# Mutating a helical minibinder against a Bifidobacterium SCP domain protein

The target was a bacterial SCP orthologue domain-containing protein from Bifidobacterium, possibly a single domain of it: MASILSKDLPEGESALARWRDAATAGDDVDALPRRTWAMATRYALYLMERRAPGEGVEVRVAPWGAIKILEGPASDPHNLTPPDVIELEPDVWLRLVCGITTWDEERDAGHISAVGERDDLSDLLPLV

The starting binder had 66 residues: VSERDRREEEILRKLIEATARDIPLLKEVLKEDGDDDSDYLRRLLRDIKETYRNYIRRLRRLLRRR

Folding the sequences together gives this model.
Amino acid sequence: MASILSKDLPEGESALARWRDAATAGDDVDALPRRTWAMATRYALYLMERRAPGEGVEVRVAPWGAIKILEGPASDPHNLTPPDVIELEPDVWLRLVCGITTWDEERDAGHISAVGERDDLSDLLPLV
Amino acid sequence: VSERDRREEEILRKLIEATARDIPLLKEVLKEDGDDDSDYLRRLLRDIKETYRNYIRRLRRLLRRR
């Protein structure tokens, strides 16, 4: 299931732009409406899914959405190895998407929860 | 125990903790969400609960190997 409905794509694009503009202007992004955070997050997940389609790595940005990206099989349910999963908080995700921070900066700050071989998305970012 | 096993355990425990936090957050959003996102969020919640159960099973299997 797509992270955002086709009818909502214009709202998602607008929400991401609004989030980016606020963050780069130094405004308080925490004051933005909850729906702006949700739609910005999901639109950005849609952009990444388009850039790197696949089923190999789950990218999860709770509570707003999750996608699978990059080639490879889905996680094996009988696993002798961990799944390929990356979890990010919404603010971390949106900073990376907008190029406000780099992958290395967020990883070094301890903001990236990652399991598996494919634990570095720096080549796919920023998305806008 | 190998260094790989210790690292795998650490990672699984972090994922279990994060997933356990995600579940009540998503439940709260579903209570307050009156828009057309509800079907997506309900499916996401179901998938996250199954993922949580899978992480618990994997951790238990890993610990039995010790």

All structures and binding effects here were predicted computationally, and none was measured.

The binder's two helices lay across a mixed surface. Target P82, P83, V85 and V115 formed one nonpolar patch, and target A62, P63, W64 and G65 formed another. Target R60 and E87 offered opposite charges near the middle of binder helix 1, while target R34, R35 and R42 met acidic residues around the binder's loop. Each design was made from, and compared with, the best so far, called the baseline.

## Design 1: E32->R

With E32->R in place, the binder roughly matched the baseline in predicted binding. E32, at the end of helix 1, had formed a salt bridge with target R34. Arginine still lay against that residue despite the like charge, suggesting that this bridge contributed little. The mutation was not kept.

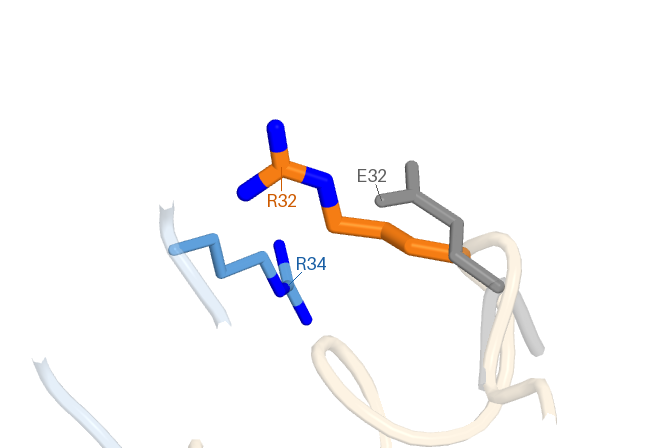
E32->R beside target R34, with the old side chain gray, the new one orange and target residues blue. Each close-up shows one of several predicted models, with close polar atoms joined by dashes; the text counts only contacts that most of the models share.

## Design 2: Y40->R

The consequence of Y40->R was weaker predicted binding. Early in helix 2, the tyrosine had rested against target M1, S3, R42 and G65 and hydrogen-bonded to the backbone of target A66. The mutant could not be placed reliably. Losing the ring while putting a positive charge near target R42 was a plausible cause, and Y40 stayed.

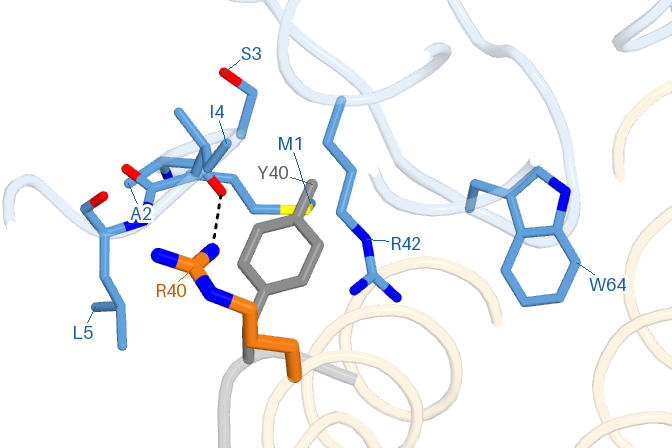
Y40->R with target M1, S3, L5, R42 and W64.

## Design 3: L12->Y, A18->M, V29->A, Y40->D

Incorporating L12->Y, A18->M, V29->A and Y40->D greatly boosted predicted affinity. In helix 1, L12 had lacked a steady partner, whereas tyrosine reached target L80 and P82 and hydrogen-bonded to the L80 backbone. A18 had only grazed target E87, but methionine covered target R60, V85 and E87, with a backbone hydrogen bond to R60. A29 kept target W64 and let go of P63. D40 traded the aromatic contacts for a salt bridge with target R42, although it sat near the acidic target D8.

The binder also shifted, losing the hydrogen bond from T19 to target R60. Fuller packing and charge pairing probably helped, but no single mutation could be credited. This became the baseline.

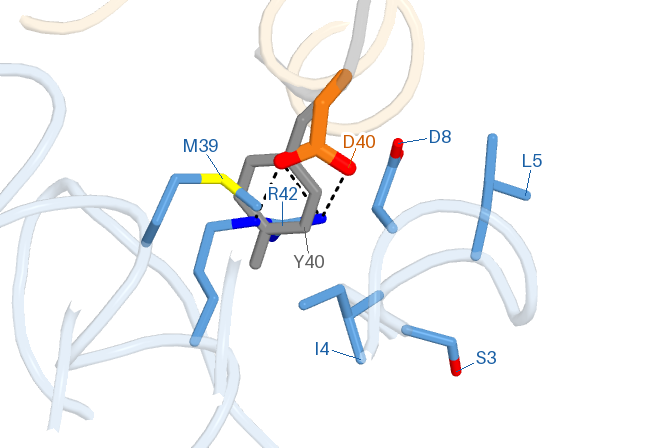
Y40->D with target L5, D8, M39 and R42, the old binder laid onto the new pose.

## Design 4: Y12->L, S38->R, I56->V, L62->V

With Y12->L, S38->R, I56->V and L62->V in place, the binder was predicted to fall far below the baseline. No reliable pose emerged, leaving only the old contacts as clues. Y12 and L62 had both touched target L80, so smaller residues may have loosened that end. S38->R put a positive charge near target R35, while I56 had made no steady contact. The set was dropped.

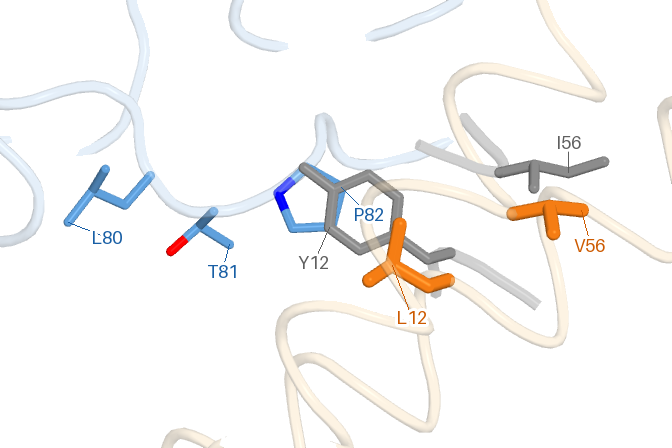
Y12->L and I56->V with target L80, T81 and P82.

## Design 5: L26->A

The result of L26->A was weaker computed binding. This helix 1 leucine had packed against target P63 and W64, whereas alanine scarcely reached P63. Binder D37 also lost its packing against target R35. Reduced nonpolar burial was the likely cost, and the baseline stood.

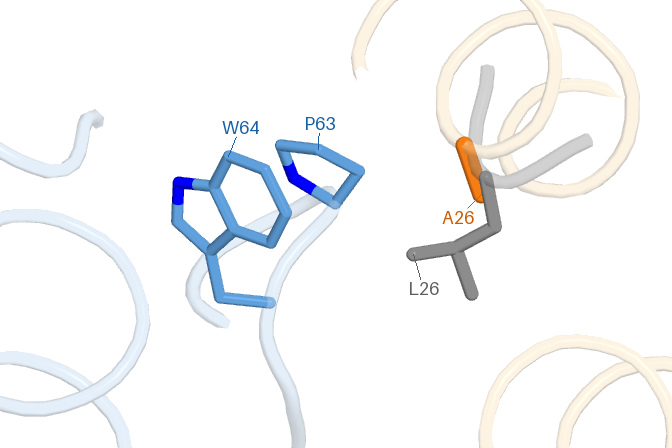
L26->A beside target P63 and W64.

## Design 6: R21->Q, D22->S, I48->V, L62->A

Introducing R21->Q, D22->S, I48->V and L62->A reduced predicted affinity. Binder R21 and D22 had formed complementary salt bridges with target E87 and R60, respectively. Glutamine made no steady contact, and serine hydrogen-bonded to target E87 instead. In helix 2, V48 lost a faint touch on target P63, and A62 no longer reached target L80. The binder shifted, and Y12 also came off target L80. Any of these losses could have mattered, and nothing was kept.

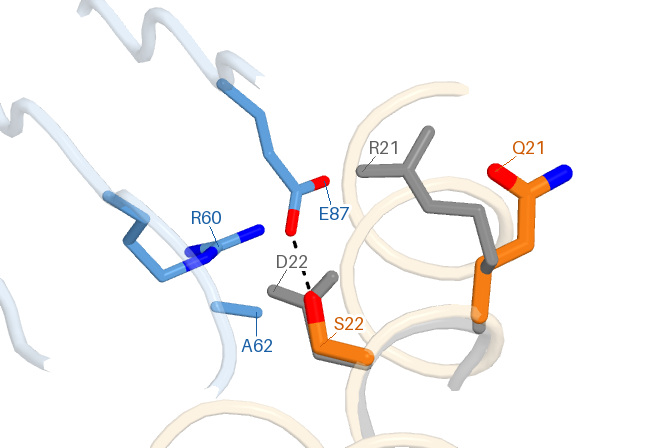
D22->S and R21->Q with target R60, A62 and E87, the old binder laid onto the new pose.

## Design 7: I48->K

With I48->K in place, the binder outperformed the baseline in predicted binding. Isoleucine had only brushed target P63, and lysine sat near the like-charged target R60, which did not explain the gain. The benefit may have been indirect: binder K14 gained packing on target V115 and D22 on target P63, although some contacts with target R34, R35 and W64 disappeared. K48 was carried forward.

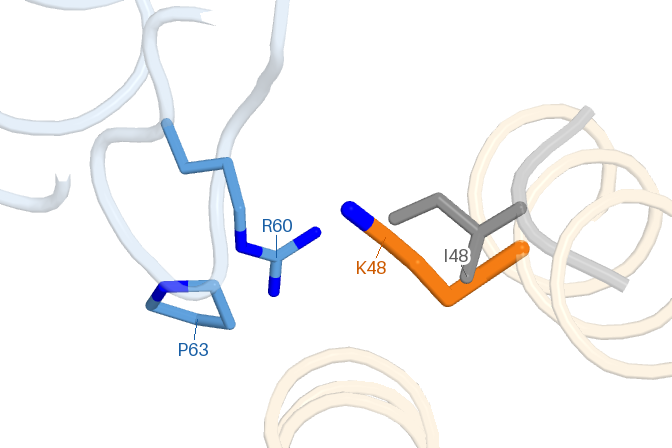
I48->K beside target R60 and P63.

## Design 8: E8->M, D37->E, E50->M, L62->W

Together, E8->M, D37->E, E50->M and L62->W weakened modelled binding. M8 added target T81 to the existing P82 contact, W62 stayed on target L80, and M50 lost a marginal contact with target M1. At the start of helix 2, D37 had bridged to target R34 and R35, but the longer glutamate held only R35. That loss, or M18 leaving target V85, may have outweighed new hydrogen bonds to the backbone of target H78 and T81. The baseline was unchanged.

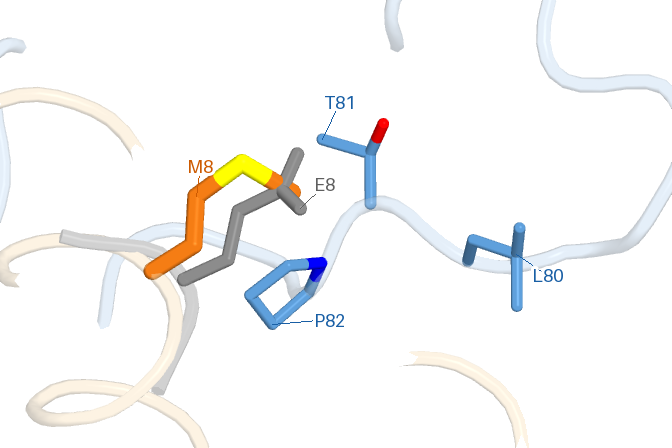
E8->M with target L80, T81 and P82.

## Design 9: R7->Q, D22->N, R43->I, L44->M

Incorporating R7->Q, D22->N, R43->I and L44->M sharply reduced predicted affinity. Q7 gave up a salt bridge with target E117, and N22 exchanged one with target R60 for a hydrogen bond to target E87. I43 left target L5, while M44 moved from target R42 to W64 and G65. The pose shifted, separating Y12 from target L80. The combined loss of charge pairs may have unsettled the fit, and the set was discarded.

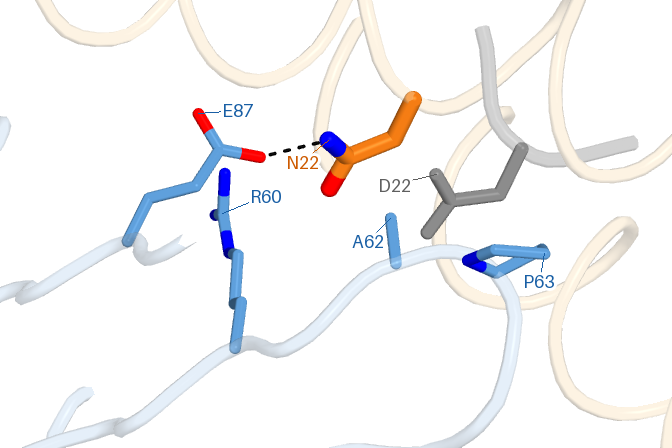
D22->N with target R60, A62, P63 and E87.

## Design 10: E10->F, L15->V, L41->S, L44->E

With E10->F, L15->V, L41->S and L44->E in place, predicted binding fell far short of the baseline. Previously, E10 had touched target V115, L15 target P83 and V85, and L44 target R42, while L41 had skimmed target R34 and W64. The mutant had no dependable pose. Making both helix 2 leucines polar may have disrupted hydrophobic packing, though the cause was not isolated. None was retained.

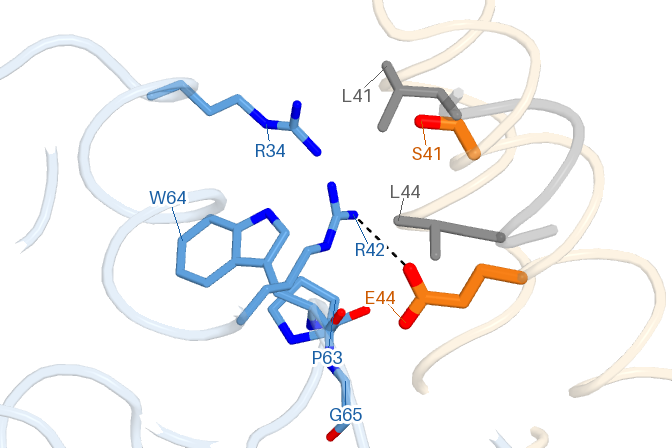
L44->E and L41->S with target R34, R42, P63, W64 and G65.

## Design 11: M18->F, D40->F, R43->H, L44->P

The consequence of M18->F, D40->F, R43->H and L44->P was much weaker predicted binding. F18, H43 and P44 kept their predecessors' packing partners. F40 spread over target R35, A38, M39 and R42, but sacrificed the salt bridges to both arginines. Proline inside helix 2 was another suspect, since it cannot donate a helical backbone hydrogen bond. The baseline stood.

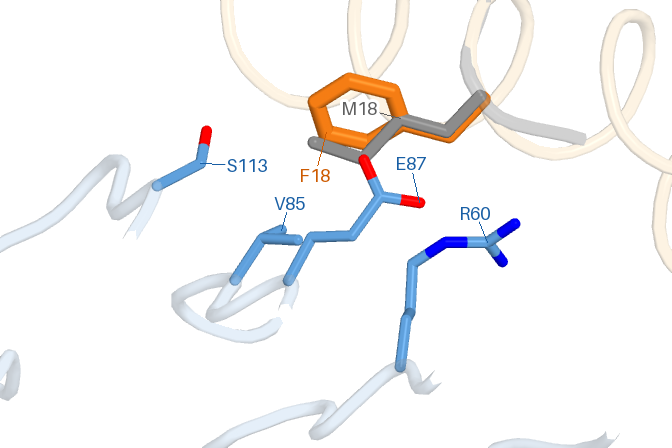
M18->F with target R60, V85, E87 and S113.

## Design 12: I11->E, L26->A, G34->P, L44->F

Adding I11->E, L26->A, G34->P and L44->F boosted predicted affinity. Where L44 had leaned on target R42, phenylalanine covered target A62, P63 and G65, a surface of small residues plausibly suited to a flat ring. E11 kept target P82 and V115. P34 made no steady contact but may have stiffened the binder's loop.

Elsewhere, K14 gained a hydrogen bond to the backbone of target A114, and M18 left target R60 and E87. A26 again hardly reached target P63, so the other mutations may have offset its earlier cost. The whole set entered the baseline.

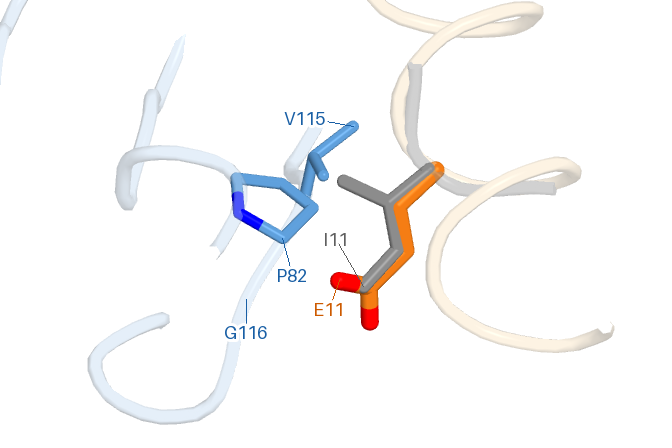
I11->E with target P82, V115 and G116, the old binder laid onto the new pose.

## Design 13: L15->A, D22->N, D33->N, L62->Y

With L15->A, D22->N, D33->N and L62->Y in place, modelled binding was about level with the baseline. A15 lost most of leucine's packing on target P83, V85 and V115. N22 replaced its salt bridge with hydrogen bonds to target R60 and E87, N33 touched target R34 without a charge pair, and Y62 stayed on target L80. New packing by Y12 on target P83 and L25 on target A62 and P63 may have compensated. The set was not adopted.

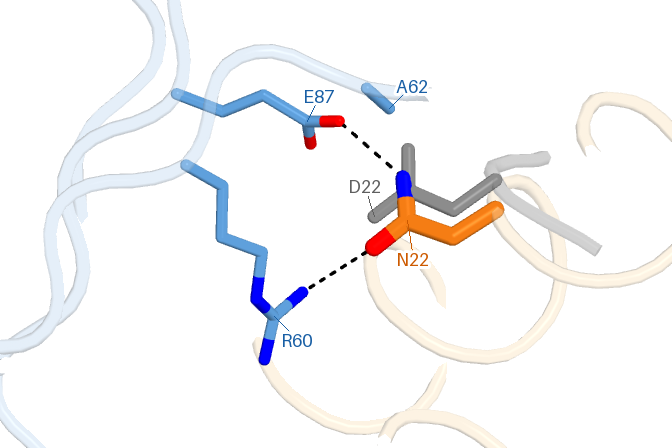
D22->N with target R60, A62 and E87.

## Design 14: E11->Y, E32->S, D33->E, T51->S

The net effect of E11->Y, E32->S, D33->E and T51->S was roughly preserved predicted binding. Y11 hydrogen-bonded to target D84 and the P83 backbone, but Y12 lost target L80, possibly an even trade. E33 maintained the salt bridge with target R34, and positions 32 and 51 remained peripheral. The baseline did not change.

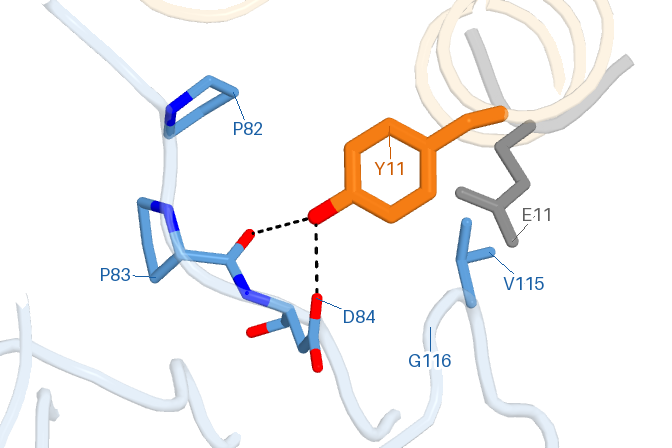
E11->Y with target P82, P83, D84, V115 and G116.

## Design 15: E8->M, M18->R, L25->P, K48->D

Incorporating E8->M, M18->R, L25->P and K48->D lowered computed affinity. M8 added contact with target L80, but R18 lost methionine's packing on target V85. K48 had by now paired with target E58, and aspartate paired with target R60 instead, while binder T19 and Y55 lost their hydrogen bonds to that arginine. Position 25 remained marginal to the interface, though proline may have strained helix 1. These mutations were dropped.

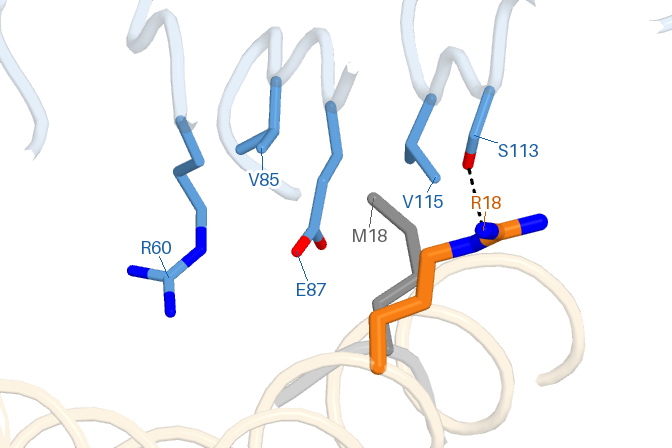
M18->R with target R60, V85, E87, S113 and V115.

## Design 16: Y55->M

With Y55->M in place, the binder approximately matched the baseline in predicted binding. Methionine preserved this helix 2 position's packing on target P83 but lost the hydrogen bond to target R60, suggesting that the bond was dispensable. Y55 was retained.

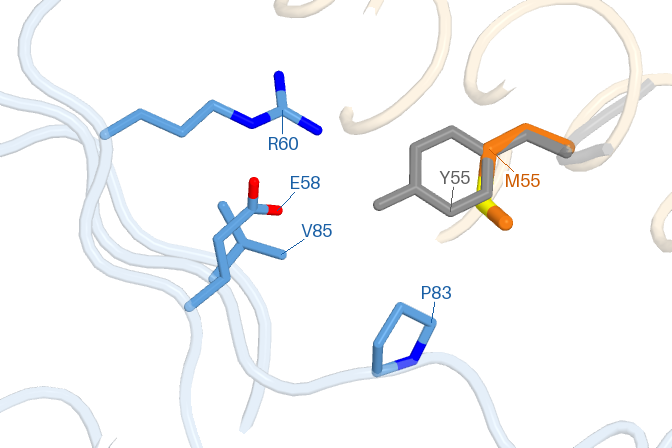
Y55->M with target E58, R60, P83 and V85.

## The final binder and what the target wanted

Design 12 was the overall best, with a confidently modelled interface and far better predicted binding than the start. It carried I11->E, L12->Y, A18->M, L26->A, V29->A, G34->P, Y40->D, L44->F and I48->K.

Its sequence was: VSERDRREEEEYRKLIEMTARDIPLAKEALKEDPDDDSDDLRRFLRDKKETYRNYIRRLRRLLRRR

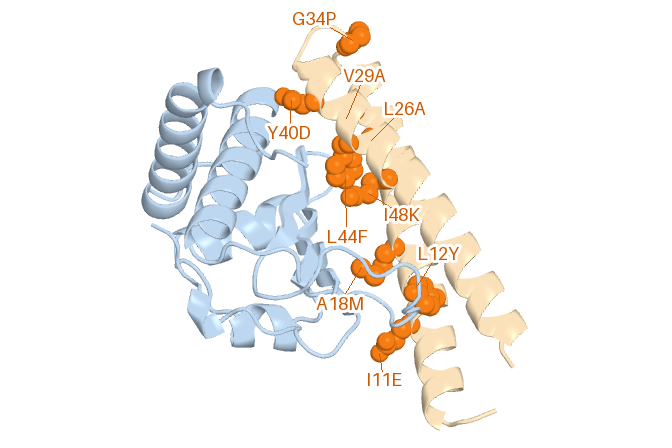
The final complex, with the target pale blue, the binder pale orange and side chains that differ from the start as orange spheres.

The predictions favored covering both nonpolar patches: a tyrosine at binder position 12 against target L80 and P82, methionine at 18 against target V85, and an aromatic ring at 44 over target A62, P63 and G65. They also favored acidic residues at 37 and 40 facing target R35 and R42. These preferences were inferred from grouped mutations. Only lysine at 48, which ended up paired with target E58, was shown to improve predicted binding alone.

Binder positions 32 and 55 tolerated single substitutions, and 11, 15, 22, 33 and 62 tolerated some in combination. The predictions argued against arginine at 40 and against trimming L26 without other changes. Less directly, they disfavored prolines within the helices, polar replacements at both 41 and 44, and removing the charges at 21 and 22 together.